# Editing a nanobody against a Rhizobium lipocalin-like protein

The target was a lipocalin-like domain-containing protein from Rhizobium.

Target sequence: MTMVAHSIVHPAFADTKTLTGTWKLKRWVLEDVDTKEQKPSPFGERPAGCVFFSSGRILVLITAEDRKPAEGADGQSAAFRSLYTYSGKYRLENDRFITKIDIAGDQNWVGSEQQRTYRVDGDTLIIESVPATQAGKTLRGILEWEREP

Starting nanobody, numbered sequentially along the chain: EVQLVESGGGLVQPGGSLRLSCAASGFTFSRYNMYWVRQAPGKGLEWVATIKRFGYFKYYVDSVKGRFTISRDNAKKSLYLQMNSLRAEDTAVYYCARDRTDDPDLYSDDEDDLYRGQGTLVTVSS

Every structure and effect on binding described here was predicted by computer rather than measured.

## Lys52Arg + Phe54Leu + Asp105Thr + Tyr115Glu

This mutant was computed to be unfavorable against the starting design, which remained the baseline. In the binder's CDR3 loop, Asp105 had formed a salt bridge with target Arg116 and hydrogen bonds with target Tyr84 and, through its backbone, Trp28. Binder Lys52 had paired with target Asp106, Phe54 had rested against target Gln107 and Asn108, and Tyr115 against target Gln134. The mutant could not be placed reliably on the target, leaving the fate of these contacts unknown.

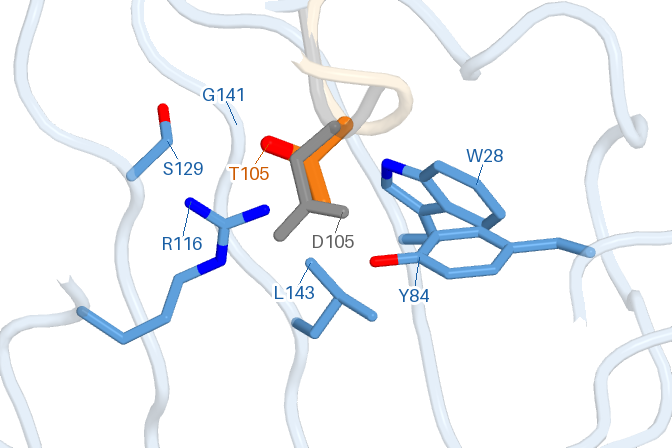
Binder Asp105Thr, with the old side chain in gray, the new one in orange, and target residues including Trp28, Tyr84 and Arg116 in blue. Only one of the repeated predictions is pictured each time, with dashes for its possible hydrogen bonds; the discussion ignores those that don't recur across predictions.

## Asp105Asn + Leu114Ile

The pair was computed to be unfavorable and was dropped. Asparagine resembles aspartate in shape but lacks the charge for a salt bridge with target Arg116, while binder Leu114 had made no lasting contact. No dependable binding geometry emerged, so the result did not establish that the charge itself was needed.

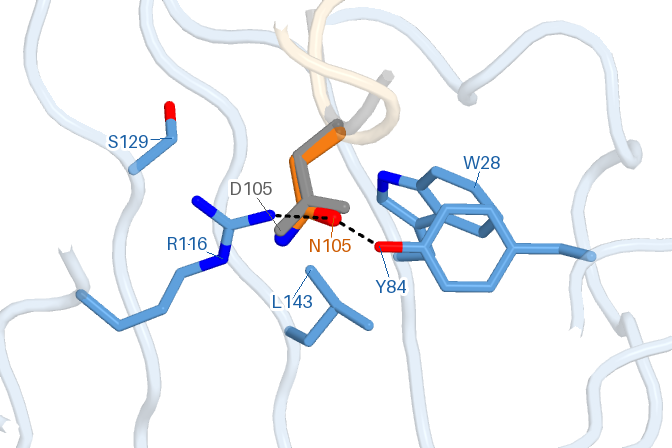
Binder Asp105Asn beside target Trp28, Tyr84 and Arg116.

## Phe54Thr + Leu106Tyr

Together these edits were computed to be unfavorable, leaving the baseline unchanged. Binder Leu106 had lain against target Leu139 and Arg140, and Phe54, in CDR2, against target Gln107 and Asn108. A broad tyrosine ring may have fitted poorly where leucine sat, although the mutant's placement was too uncertain to confirm it.

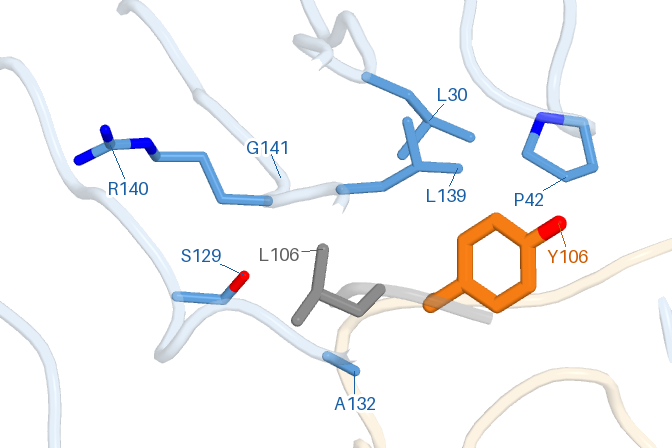
Binder Leu106Tyr among target Leu30, Ser129, Leu139 and Arg140.

## Arg100Leu + Asp105Ala

This combination was computed to be favorable and became the baseline. Binder Arg100 had hydrogen-bonded to the backbone of target Gln134 and Lys137, but also held its positive charge near that lysine. Leucine gave up those bonds and removed the likely repulsion while still packing against target Gln134 and Leu139.

Binder Ala105 lost aspartate's interactions with target Tyr84 and Arg116 but kept the backbone hydrogen bond to target Trp28. Burying a charge means stripping away its water, so the salt bridge may have been worth less than it looked. Either edit could have supplied the gain.

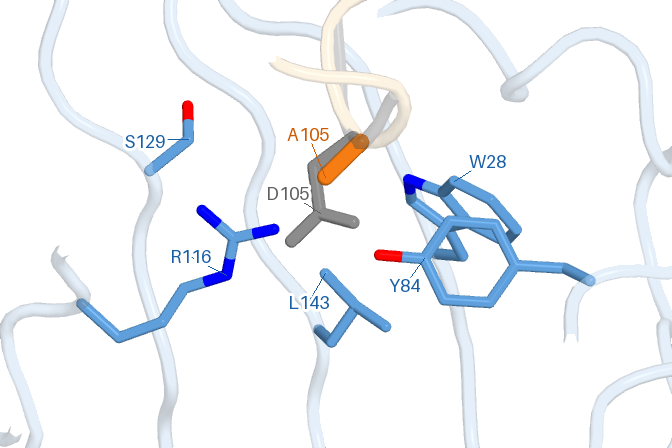
Binder Asp105Ala with target Trp28, Tyr84, Arg116 and Leu143.

## Phe57Leu + Asp110Glu + Leu114Arg

These edits were computed to be strongly unfavorable, and none was kept. Binder Asp110 had formed a salt bridge with target Lys39, whereas Phe57 and Leu114 had only grazed target Asn108 and Gln134, respectively. Glutamate preserves the charge, and the mutant had no trustworthy arrangement to inspect, so the contacts did not explain so large a setback.

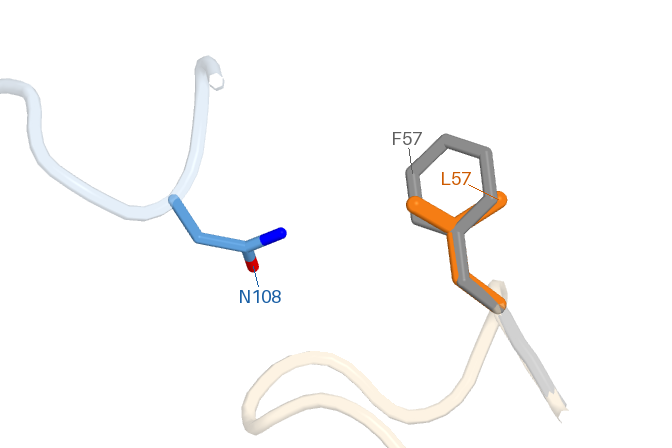
Binder Phe57Leu near target Asn108, with the mutant laid onto the baseline's pose.

## Leu100Val + Thr101Ser + Asp103Gly + Leu106Glu

Computed to be highly unfavorable, this CDR3 mutant was set aside. Glycine removed the binder side chain that paired with target Arg116, and glutamate put a charge where Leu106 had met target Ala132, Leu139 and Arg140. The other edits trimmed side chains that had touched target Ala132, Gln134 and Leu139. Lost charge pairing and nonpolar packing were plausible causes, though the mutant's position remained unresolved.

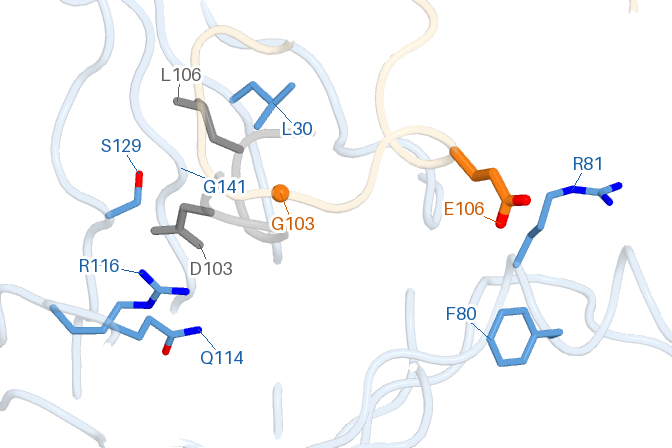
Binder Leu106Glu + Asp103Gly overlaid on the baseline's pose, with target Leu30, Arg116 and Ser129.

## Pro104Lys + Ala105Phe

The effect of this pair was computed to be strongly unfavorable, and the baseline stood. Binder Pro104 had nestled against target Tyr84 and Trp109, aromatic rings that suit proline's compact, nonpolar surface. A charged lysine beside a bulky phenylalanine may have disrupted both that fit and binder Ala105's backbone bond to target Trp28. No reliable complex was available to check this.

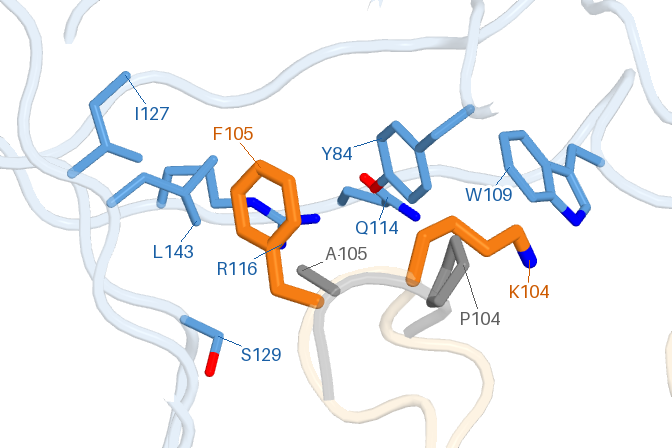
Binder Pro104Lys + Ala105Phe with target Tyr84, Trp109, Arg116 and Leu143.

## Arg53Tyr + Leu106Ile + Tyr107Gln

This set was computed to be favorable, and all its edits entered the baseline. Binder Tyr53 stayed against target Asn108 and added packing and a hydrogen bond with target Asp106. Binder Ile106 traded target Ala132 for Leu30 and Ser129 while retaining Leu139 and Arg140. Binder Gln107 settled against target Trp28 and Pro42, where tyrosine had only skimmed the surface.

Elsewhere, binder Tyr59 gained a hydrogen bond to target Ser77, and binder Lys52 lost its salt bridge. A closer fit across both loops probably outweighed that loss, but no single edit could be credited.

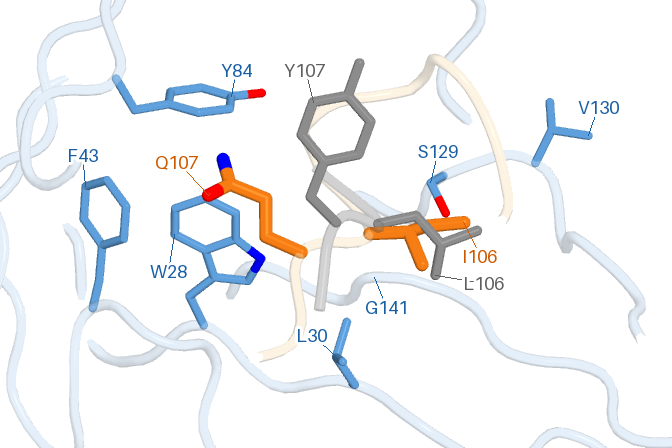
Binder Leu106Ile + Tyr107Gln among target Trp28, Leu30, Phe43 and Ser129.

## Tyr32Phe + Ser108Thr

These substitutions were computed to be about neutral and were not carried forward. Binder position 32, in CDR1, made no steady contact with either ring, and position 108 only brushed target Leu30, Lys39 and Pro42 before and after. Conservative changes at the margin of an interface often matter little.

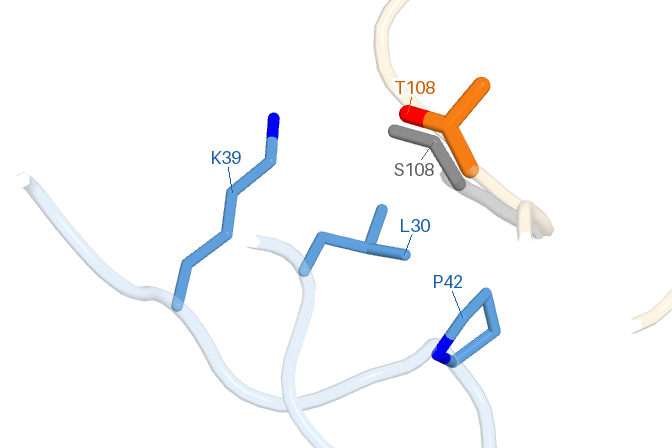
Binder Ser108Thr near target Leu30, Lys39 and Pro42.

## Tyr32Phe + Lys52Arg + Tyr59Thr + Thr101Ser

The mutant was computed to be favorable and replaced the baseline. Binder Lys52 had no longer engaged the target, but arginine, with its longer reach and flat charged tip, packed against target Phe80 and formed a salt bridge with target Asp106. Binder Thr59 lost the hydrogen bond and packing with target Ser77, and Ser101 scarcely reached target Ala132. Arg52 supplied the visible new contacts, though its contribution was not tested alone.

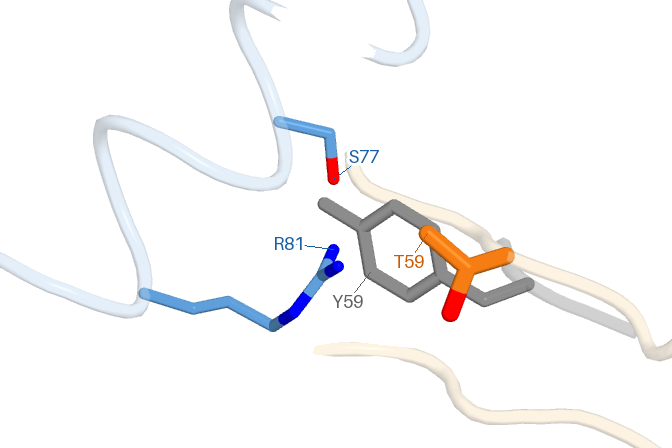
Binder Tyr59Thr beside target Ser77 and Arg81.

## Ser30Leu + Thr59Tyr + Ser108Arg + Asp110Asn

In combination, these were computed to be very unfavorable and were discarded. Neutralizing binder Asp110 removed a salt-bridge partner of target Lys39, while binder Arg108 introduced a positive charge near that same lysine. Attraction may thus have become repulsion, although no convincing pose was found. Binder Ser30 and Thr59 had made only glancing contacts.

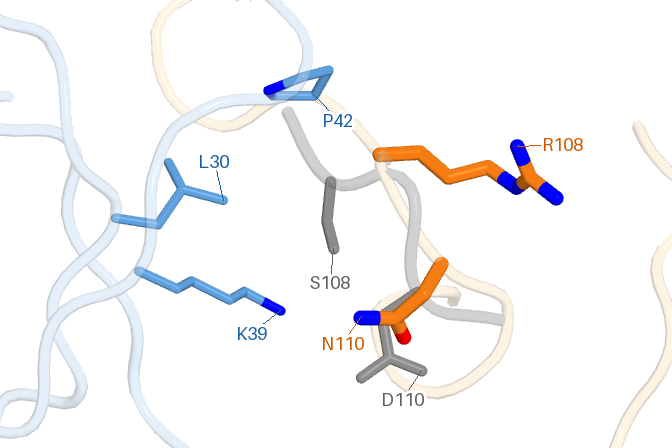
Binder Ser108Arg + Asp110Asn with target Leu30, Lys39 and Pro42.

## Ser30Ala + Tyr53Ile + Leu100Gln + Asp113Ile

This mutant, too, was computed to be strongly unfavorable, so the baseline held. Isoleucine could reproduce neither binder Asp113's salt bridges with target Lys39 and Lys137 nor a tyrosine side chain's hydrogen bonding near target Asp106 and Asn108. Binder Gln100 also brought a polar group to a position that had touched target Leu139. Any of these might have hurt, and the modelled complex was too uncertain to separate them.

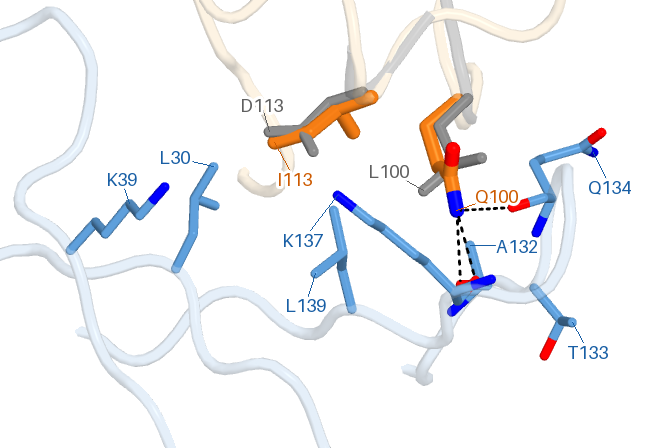
Binder Leu100Gln + Asp113Ile with target Lys39, Gln134, Lys137 and Leu139.

## Phe57Gly + Ser101Thr + Gln107Thr + Asp113Gly

The outcome was computed to be highly unfavorable, and the edits were left behind. The glycines erased binder Phe57's packing with target Ser77 and Phe80 and binder Asp113's salt bridges, while Thr107 lost contact with target Trp28. The nanobody shifted, separating its Tyr53 from target Asp106 and its Ile106 from target Leu30. Binder Asp112 took over the pairing with target Lys39 and Lys137, and Thr101 regained target Ala132, but these gains apparently did not compensate.

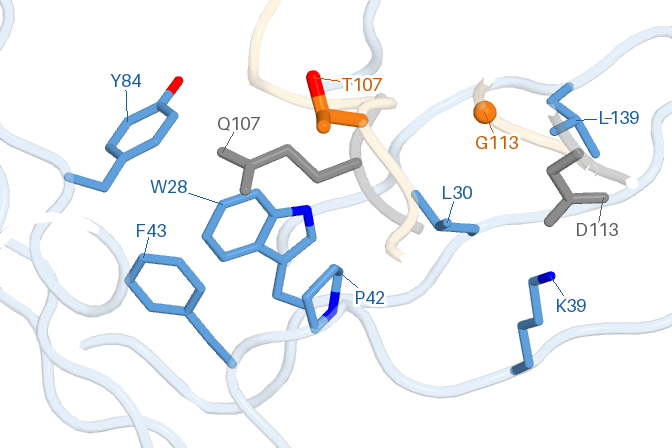
Binder Gln107Thr + Asp113Gly with target Trp28, Lys39, Pro42 and Leu139.

## Arg52Lys + Thr59Tyr + Leu100Phe + Ser108Thr

This group was computed to be unfavorable and was not adopted. Binder Phe100 extended its packing to target Ala132 and Lys137, Tyr59 leaned on target Ser77, and the unedited Arg98 gained a hydrogen bond to target Gln134. However, binder Lys52 lost target Phe80 despite keeping its salt bridge, Tyr53 lost target Asp106, and Asp113 lost target Leu139. A broader contact in one place seemed to come with a poorer fit elsewhere.

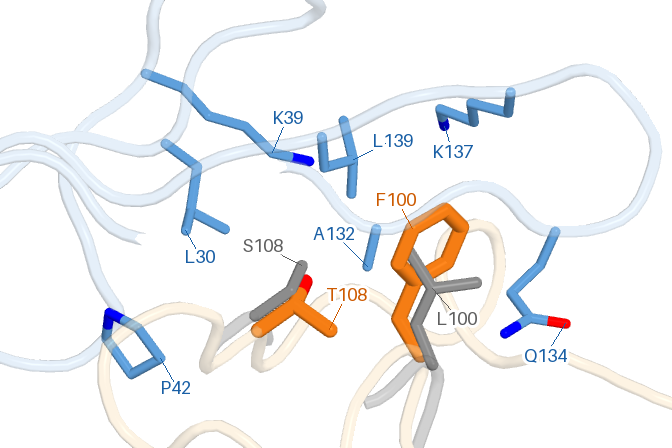
Binder Leu100Phe + Ser108Thr with target Lys39, Ala132, Gln134 and Leu139.

## Phe57Tyr + Ala105Glu

These two edits were computed to be unfavorable, and neither was retained. Binder Glu105 restored a hydrogen bond to target Tyr84 and a salt bridge to target Arg116 and packed extensively, but its backbone bond to target Trp28 was gone, as was binder Gln107's packing on that ring. Binder Tyr57 gained a hydrogen bond to target Ser77 while losing Phe80, and binder Arg52 came near the like charge of target Arg81. Those disturbances, perhaps with the cost of burying glutamate, may have exceeded the gains.

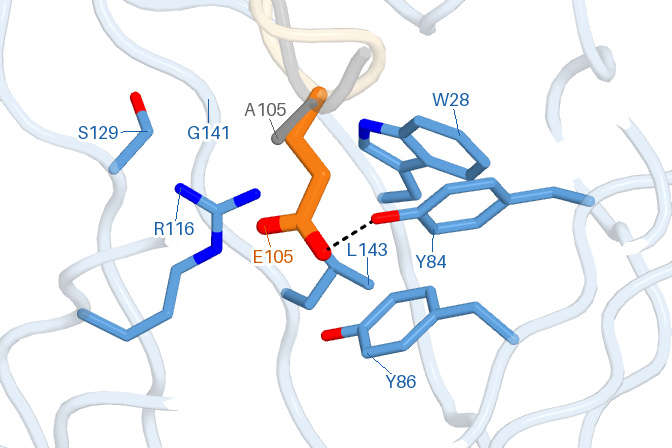
Binder Ala105Glu among target Trp28, Tyr84, Arg116 and Leu143.

## Phe54Asp + Thr59Tyr + Glu111Pro

Computed to be favorable, this mutant became the baseline. Binder Tyr59 packed against target Arg81, which threonine had hardly reached, and aromatic rings often pair well with arginine. Yet binder Asp54 gave up contact with target Gln107, Arg52 lost its salt bridge, and position 111 made no steady contact before or after. Proline might have stiffened CDR3, but the contacts did not fully explain the gain, especially since Thr59Tyr had also appeared in unfavorable mutants.

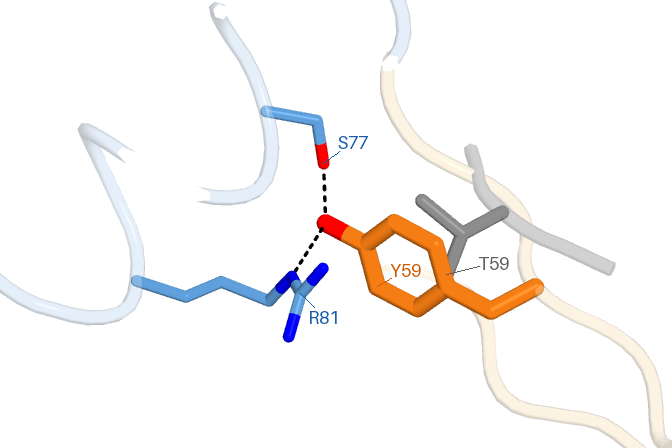
Binder Thr59Tyr beside target Ser77 and Arg81.

## Asp103Leu + Ala105Ser + Tyr115Phe

These changes were computed to be strongly unfavorable, and the baseline was kept. Leucine removed binder Asp103's charge opposite target Arg116, serine added a hydroxyl at the residue whose backbone bonded to target Trp28, and phenylalanine removed one from the ring beside target Gln134. The mutant could not be positioned with confidence. The lost salt bridge was a reasonable suspect, as the mutant containing Asp103Gly had fared similarly.

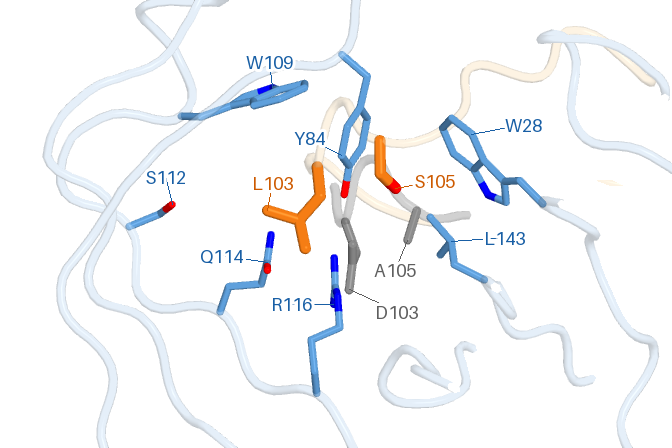
Binder Asp103Leu + Ala105Ser superimposed on the baseline's pose, with target Trp28, Tyr84 and Arg116.

## The overall best design

The best design carried Tyr32Phe + Lys52Arg + Arg53Tyr + Phe54Asp + Arg100Leu + Thr101Ser + Asp105Ala + Leu106Ile + Tyr107Gln + Glu111Pro, with position 59 back at its original tyrosine. It was computed to be far more favorable than the start, and its interface was predicted with moderate confidence.

Final sequence: EVQLVESGGGLVQPGGSLRLSCAASGFTFSRFNMYWVRQAPGKGLEWVATIRYDGYFKYYVDSVKGRFTISRDNAKKSLYLQMNSLRAEDTAVYYCARDLSDDPAIQSDDPDDLYRGQGTLVTVSS

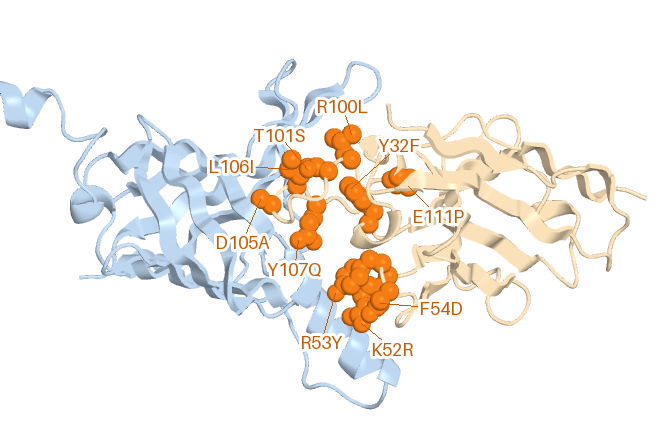
The whole final complex, with the target in pale blue, the binder in pale orange, and side chains that differ from the start as orange spheres.

## What this target wants from a binder

Because edits always came in groups, the preferences at single positions are inferences. The predictions favored a CDR3 with a compact, largely nonpolar center: Leu100 against target Gln134 and Leu139, Pro104 against target Tyr84 and Trp109, a small Ala105 bonding through its backbone to target Trp28, and Ile106 against target Leu30, Ser129 and Arg140. Beside them, the binder's uncharged Gln107 fitted against target Trp28 and Pro42, and Tyr115 against target Gln134.

They also favored acidic binder residues around that center, with Asp103 facing target Arg116, Asp110 facing target Lys39, and Asp113 reaching target Lys39 and Lys137. In CDR2 they favored aromatic side chains: Tyr53 at target Asp106 and Asn108, Phe57 at target Ser77 and Phe80, and, less consistently, Tyr59 at target Arg81.

The predictions disfavored mutants that removed those acids, placed positive charge near the target's lysines, shrank binder Phe57, or put bulky rings or charges at binder positions 104 to 106. An added salt bridge or a larger side chain was no assurance of better predicted binding when contacts elsewhere were lost.